Side-chain changes in a minibinder against a plasmid stabilization protein

The target is a plasmid stabilization protein from Roseobacteraceae.

Target sequence: MTDLTINLPDDLHARLVLVAAAGGIDPEKLVRQILAVRVGVNRSSKEDPFSSVLLRNRPEDLLDLARTKPVFIRDVDHGDFVIVAQERYNDGSAPE

Starting minibinder: SEDEKTEEEAEILRNAIRSYTGDLNSYKDIMLNIIAEWIDSLKKLQRKYRRTGSGSRAARRRVKRRIRRLEKLEKLVDEFVPEVIEERQ

Here is the predicted structure of the unmutated complex.
């Protein structure tokens, strides 16, 4: 892991902390997830899902990642979800 | 529970205020202003749902619940008085 240090304006810092708290995730971890999604890296898994906070601003980035690998999401209110391309769901599950 | 999640959020915010390297009261006030902004935005959405009949039953309930949680969170943060003296004493 390589460090990158940045200074944040107070209002951006406070908003980041508030958003992370609402999502039940450490602010530093949330920043890593935001950056990963923005540069096209899907590191989400069942054991380490992305925060559902990431759905708020750029949901299309998560959909793009889901085209090649399932995207695991944790929401503090609704629990855990998996975003998969529809053809993968239909082929791998008993359709109803 | 909802109340447990709100208490956990409040403790995270209190810790962030405690660890802030600048003026703790100023940082606390910035947080309170942002929470108030979020509450106002949700209340505007709630009024839109009532006026237009839009929004599913679940969406309306979700907005109402989020407003209540944010109002509680705002109160918990507002009540927090940051300590002046660090533990090293």

All structures and effects on binding described here come from computer predictions of the complex and its interface, not from measurements.

The first mutant adds Glu37Trp and Arg69Phe to the starting binder and is predicted to weaken binding sharply. Glu37 on helix 2 forms a salt bridge with target Arg15, and Arg69 on helix 3 forms one with target Asp77. Aromatic rings cannot replace either charge pair, which may explain the loss, but the mutant has no reliable placement on the target to inspect. The starting binder remains the best design so far.

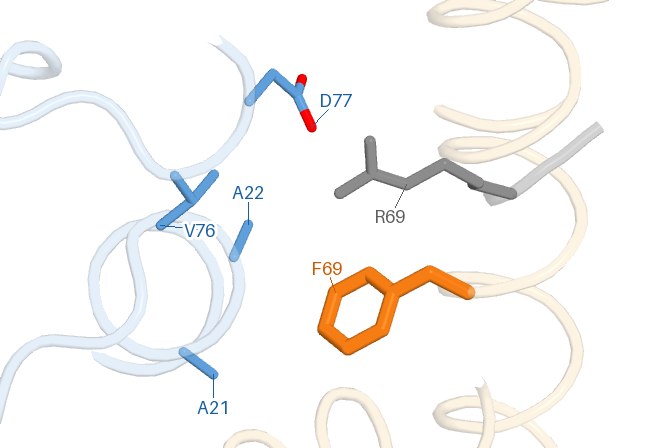
Arg69Phe near target Ala21, Ala22, Val76 and Asp77, with the old side chain in gray, the new one in orange and target residues in blue. Here and below, any dashes link polar atoms that lie close in one sampled model; only those that persist from model to model count as bonds in the text.

Combining Asn25Glu, Met31Leu, Ile34Thr and Glu74Lys gives much weaker predicted binding, so the set is dropped. Binder positions 25 and 74 have no steady contact to lose, whereas Met31 rests on target Val17 and Leu18, and Ile34 on target Ala14, Arg15 and Leu18. A polar threonine could suit that largely nonpolar patch poorly, but with four changes and an uncertain bound structure, none can be singled out.

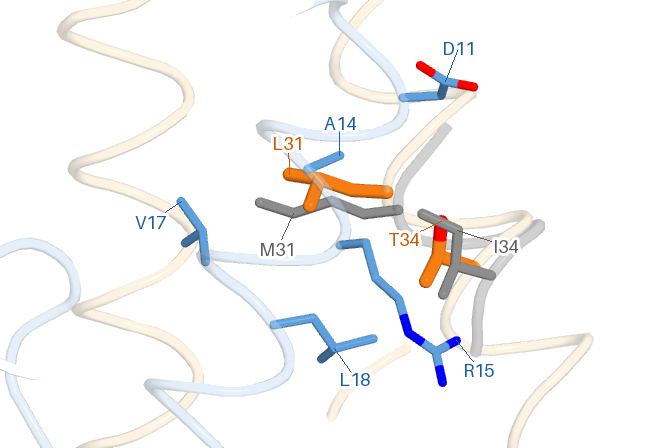
Ile34Thr and Met31Leu beside target Asp11, Ala14, Arg15, Val17 and Leu18.

A mutant with Glu9Met, Leu13Phe, Ala16Asn and Arg69Gln is predicted to weaken binding and is set aside. Met9 keeps the contacts with target Ala21 and Ala22, and Asn16 reaches target Pro27 as well as Val17. However, Phe13 loses the leucine's packing against target Val17, Leu18 and Ala21, and Gln69 only grazes target Asp77, its former salt-bridge partner. Those losses seem to outweigh some extra packing by binder Ile12 and Met31.

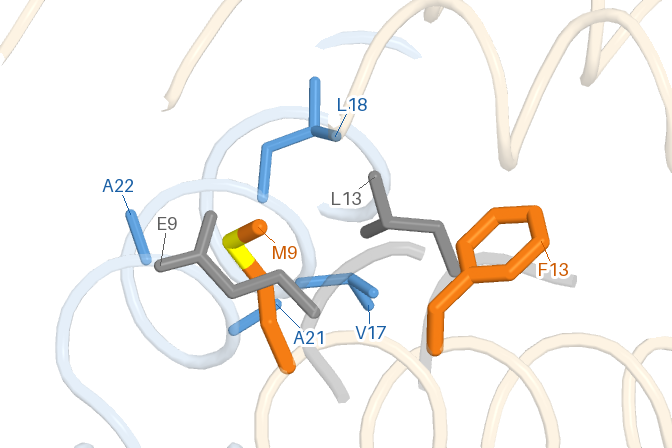
Glu9Met and Leu13Phe facing target Val17, Leu18, Ala21 and Ala22.

On its own, Ile34Thr weakens predicted binding. Threonine still meets target Arg15 and Leu18 but no longer Ala14, although binder Ile30 picks up that contact and binder Tyr20 gains one with target His13. This site appears to prefer the larger, fully nonpolar isoleucine, which stays.

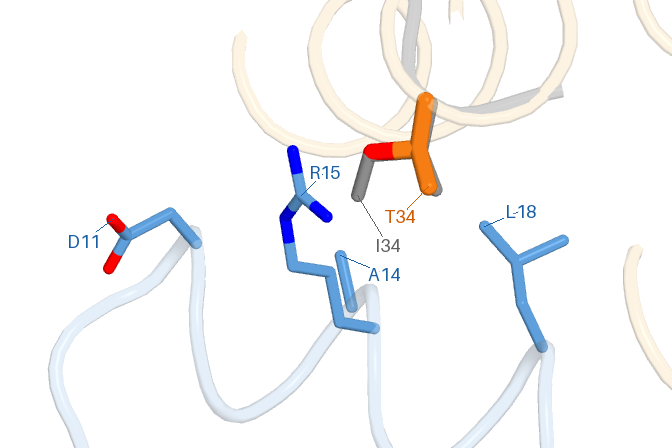
Ile34Thr with target Asp11, Ala14, Arg15 and Leu18.

Pairing Lys5His with Ala16Gln is predicted to weaken binding greatly. Lys5 hydrogen-bonds to the backbone of target Val76 and pairs with target Asp77, while Ala16 lies against target Val17. Histidine is shorter and mostly uncharged, and glutamine needs more room than alanine. Either could matter, but the modelled complex is too uncertain to tell, and neither is kept.

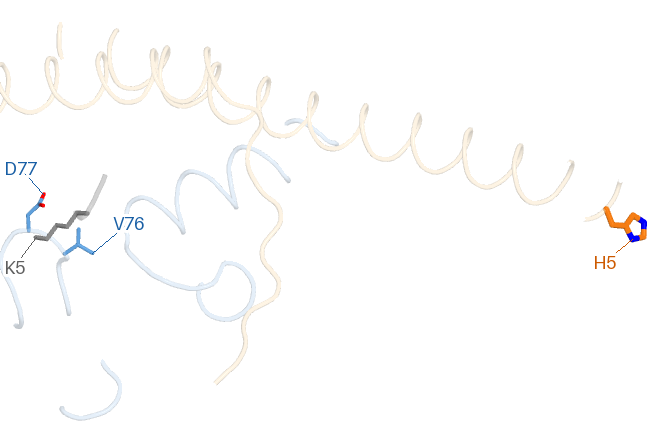
Lys5His near target Val76 and Asp77, with the mutant laid onto the earlier design's pose.

With Glu9Lys, Leu13Phe, Met31Gln and Glu37Tyr, predicted binding is far weaker, and the starting binder stands. The original residues at 9, 13 and 31 together cover target Val17, Leu18, Ala21 and Ala22, and Glu37 pairs with target Arg15. No dependable binding mode emerges. Plausibly, disturbing the hydrophobic face while also removing a salt bridge is too much.

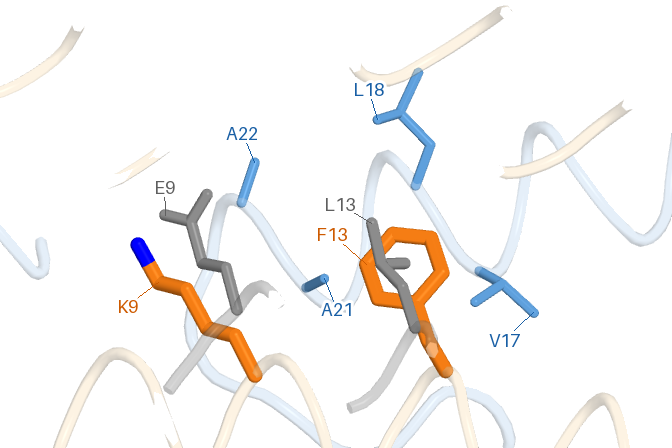
Leu13Phe and Glu9Lys alongside target Val17, Leu18, Ala21 and Ala22.

Next come Tyr20Phe, Tyr27Ser, Ile34Thr and Glu37Arg, which together are predicted to weaken binding severely. The mutant removes the tyrosine hydroxyls at positions that hydrogen-bond to target Asp10 and His13, repeats the unfavorable threonine, and puts a positive charge where target Arg15 had an acidic partner. Repulsion is a reasonable guess, though the binder cannot be placed with confidence. All four are discarded.

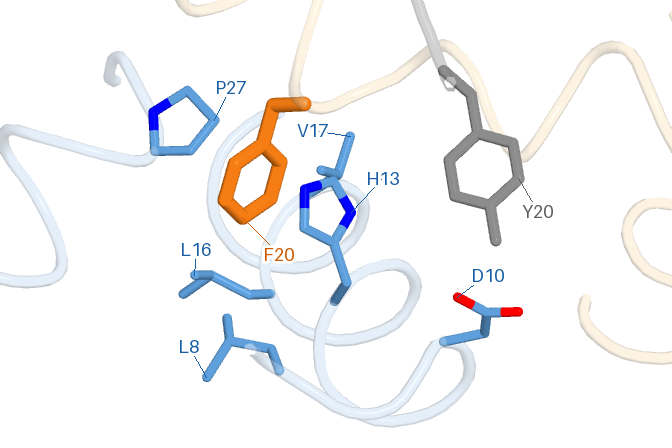
Tyr20Phe overlaid on the earlier design's pose, among target residues including Asp10, His13 and Val17.

The Ile30Ser and Met31Leu mutant is predicted to bind more weakly and is not kept. Ile30 packs against target Asp11, whereas the small serine only brushes target Asp10 and Ala14. Leu31 holds on to target Leu18 and trades Val17 for Ala14. Lost packing at position 30 looks the likelier cause, although the pair does not isolate it.

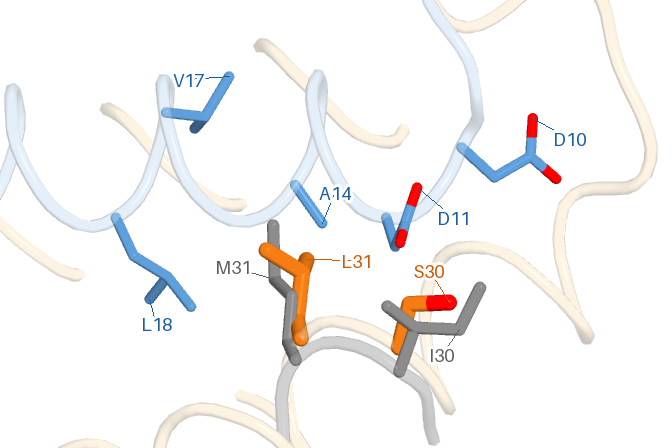
Met31Leu and Ile30Ser with target Asp10, Asp11, Ala14, Val17 and Leu18.

Glu2Asp with Arg65Lys leaves predicted binding about the same. Both changes preserve charge, and neither position touches the target steadily before or after, so there is little for the interface to register. The best design so far is unchanged.

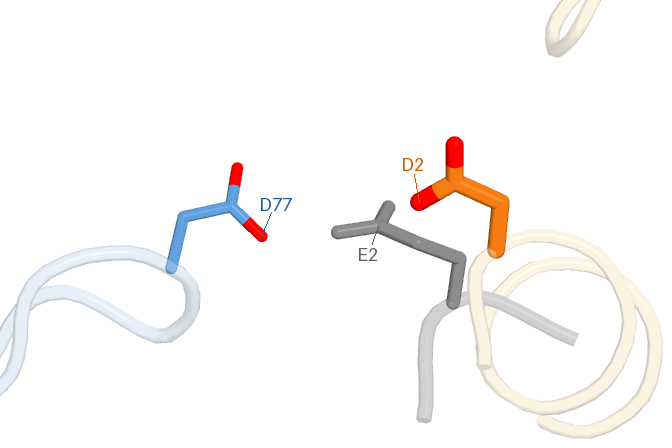
Glu2Asp shown with target Asp77.

Arg62Lys makes little difference to predicted binding and is not adopted. Neither side chain has a steady target contact here. The salt bridge from binder Arg69 to target Asp77 disappears, which suggests that this particular pair contributes little by itself.

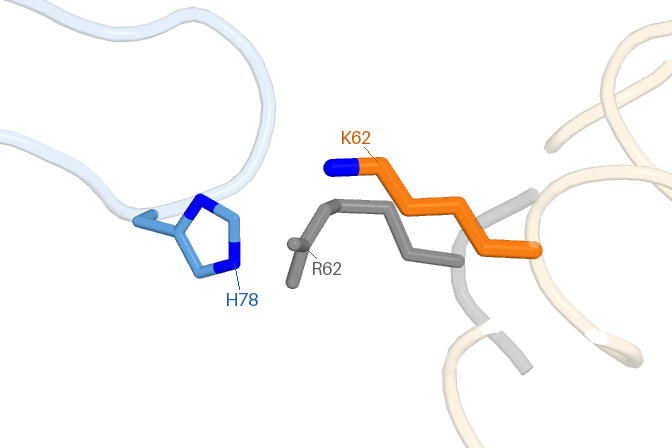
Arg62Lys shown with target His78.

Tyr20Ile plus Ile35Val is predicted to weaken binding by a wide margin, and both are dropped. Tyr20, in a binder loop, lies against target Asp10 and hydrogen-bonds to it, while Ile35 touches target Leu18. An isoleucine side chain cannot make that bond, and valine shortens the reach toward Leu18. Without a trustworthy complex, their shares of the loss are unknown.

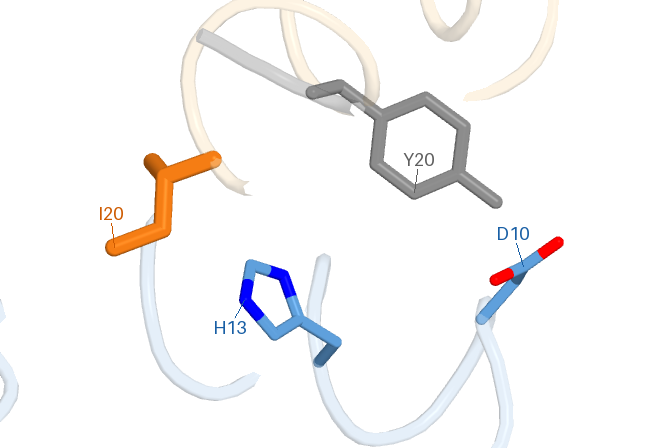
Tyr20Ile near target Asp10 and His13, superimposed on the earlier design's pose.

For Lys5Tyr with Trp38Ser, the prediction is weaker binding. Tyr5 gives up the lysine's bonds to target Val76 and Asp77 and merely skims target Ala21 and Ala22. Ser38 loses the tryptophan's packing against target Leu18 and Val19. Binder Glu9, Ile12 and Leu13 also shed contacts while Met31 and Leu73 gain some, suggesting that the binder shifts and helix 1 loosens. Neither change is retained.

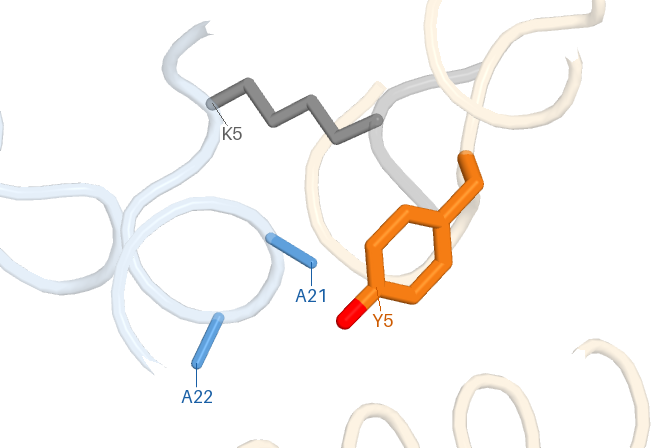
Lys5Tyr near target Ala21 and Ala22, with the old binder laid onto the new pose.

Together, Glu2Gly, Leu13Glu, Tyr27Phe and Ile34Val are predicted to weaken binding drastically, so the starting binder is still the best design so far. Leu13 sits against target Val17, Leu18 and Ala21, where burying a carboxylate should be costly. The mutant also removes the hydroxyl facing target His13 and trims position 34. Its placement is unreliable, so Leu13Glu is only a suspect.

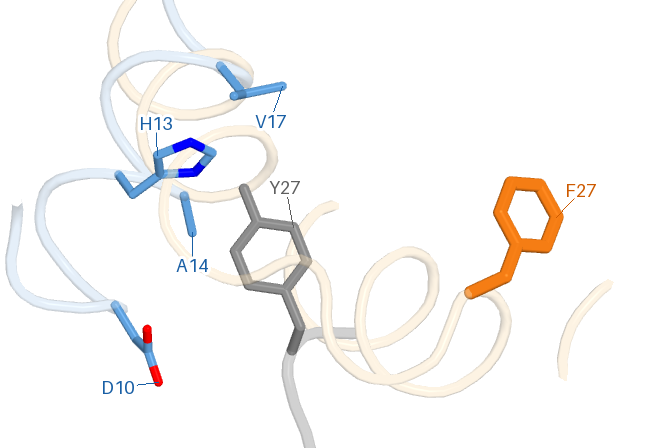
Tyr27Phe placed on the earlier design's pose, with target Asp10, His13, Ala14 and Val17.

Leu13Ile with Trp38Phe is predicted to strengthen binding, and this mutant becomes the best design so far. Ile13 keeps target Leu18 and Ala21 but leaves Val17. Phe38 only lightly touches target Arg15, Leu18 and Val19, where tryptophan packed against the latter two. These thinner contacts do not explain the gain. Binder Ile12, however, now reaches target Gly24 and Pro27, so the two hydrophobic replacements may let helix 1 settle more favorably.

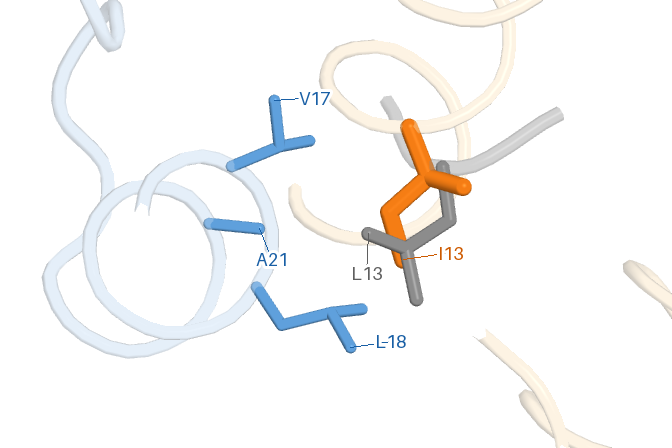
Leu13Ile beside target Val17, Leu18 and Ala21.

Adding Glu9Ala to that design strengthens predicted binding, and the change is carried forward. Glutamate lies against target Ala21 and Ala22, while alanine touches only Ala21. Elsewhere, binder Lys5 gains packing with target Val76 and binder Glu8 with target Gly24, though binder Glu2 comes close to the like-charged target Asp77. A small, neutral residue probably allows a closer approach to this nonpolar spot without the cost of stripping water from a charge.

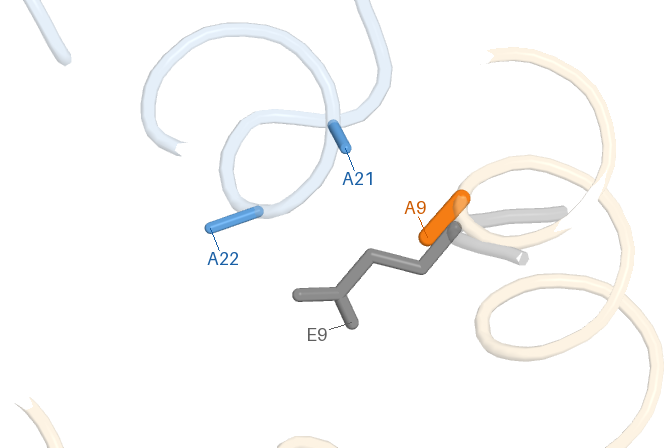
Glu9Ala opposite target Ala21 and Ala22.

Glu8Thr, Met31Leu, Arg62Thr and Glu86Lys are together predicted to strengthen binding, making a new best design so far. Thr8 keeps the contact with target Gly24, and Leu31 again swaps target Val17 for Ala14 while staying on Leu18. Arg62, which by now touches target Asp77 and hydrogen-bonds to His78, gives way to a threonine that touches only Asp77. Position 86 has no steady contact either way. The contacts offer no clear explanation, and Met31Leu also appears in mutants predicted to be weaker, so the credit belongs to the set.

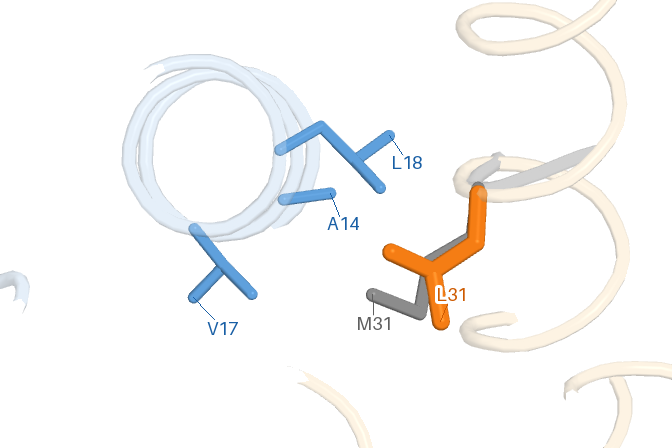
Met31Leu with target Ala14, Val17 and Leu18.

Tyr27Phe leaves predicted binding essentially level, so tyrosine stays. The ring still rests on target His13 and Ala14, but the hydrogen bond to His13 goes, as does the contact between binder Ile30 and target Asp11. The hydroxyl therefore seems dispensable in this background.

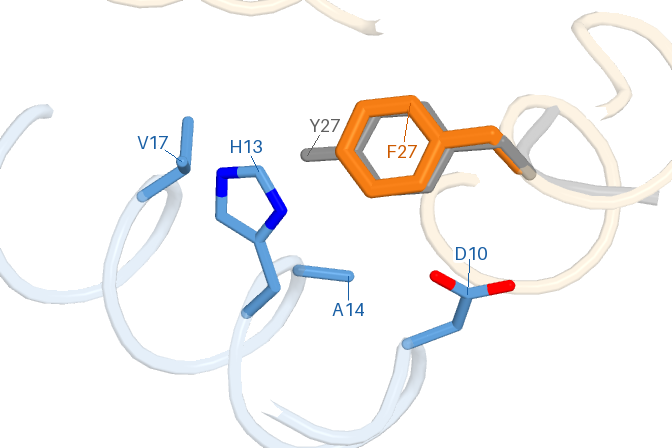
Tyr27Phe beside target Asp10, His13, Ala14 and Val17.

The best design overall carries Glu8Thr, Glu9Ala, Leu13Ile, Met31Leu, Trp38Phe, Arg62Thr and Glu86Lys. It is predicted to bind far more strongly than the starting binder, with a confidently modelled interface.

Final sequence: SEDEKTETAAEIIRNAIRSYTGDLNSYKDILLNIIAEFIDSLKKLQRKYRRTGSGSRAARRTVKRRIRRLEKLEKLVDEFVPEVIKERQ

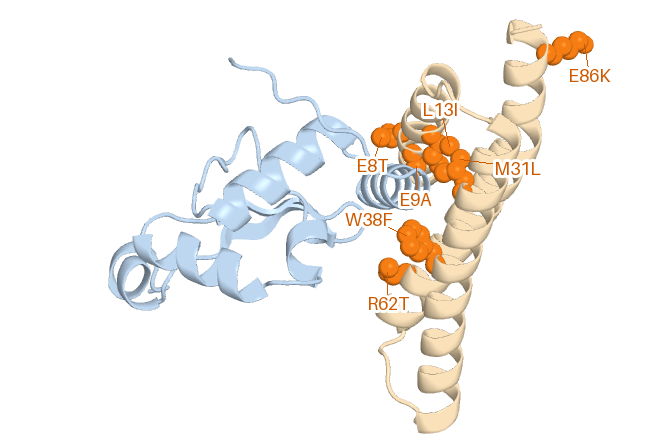
The whole final complex, with the target in pale blue, the binder in pale orange and side chains that differ from the start as orange spheres.

Against this target, the predictions favor a nonpolar face covering its helix at Ala14, Val17, Leu18 and Ala21. Binder Ile13, Leu31, Ile34, Ile35 and Phe38 gather around target Leu18, small alanines at binder positions 9 and 16 meet target Ala21 and Val17, and binder Ile12 extends the packing to target Gly24, Ile25 and Pro27. Single changes support alanine over glutamate at 9 and isoleucine over threonine at 34, and either tyrosine or phenylalanine serves at 27.

Around that face, the favored design keeps polar partners: binder Tyr20 for target Asp10, Glu37 for target Arg15, Lys5 for the backbone of target Val76, and Arg66 and Arg69 for target Asp77. None of these is changed alone, so their individual worth is less certain. The predictions argue against polar side chains at 34 and, from combined changes only, against serine at 30 or 38, glutamate or phenylalanine at 13, and replacing Lys5, Tyr20 or Glu37.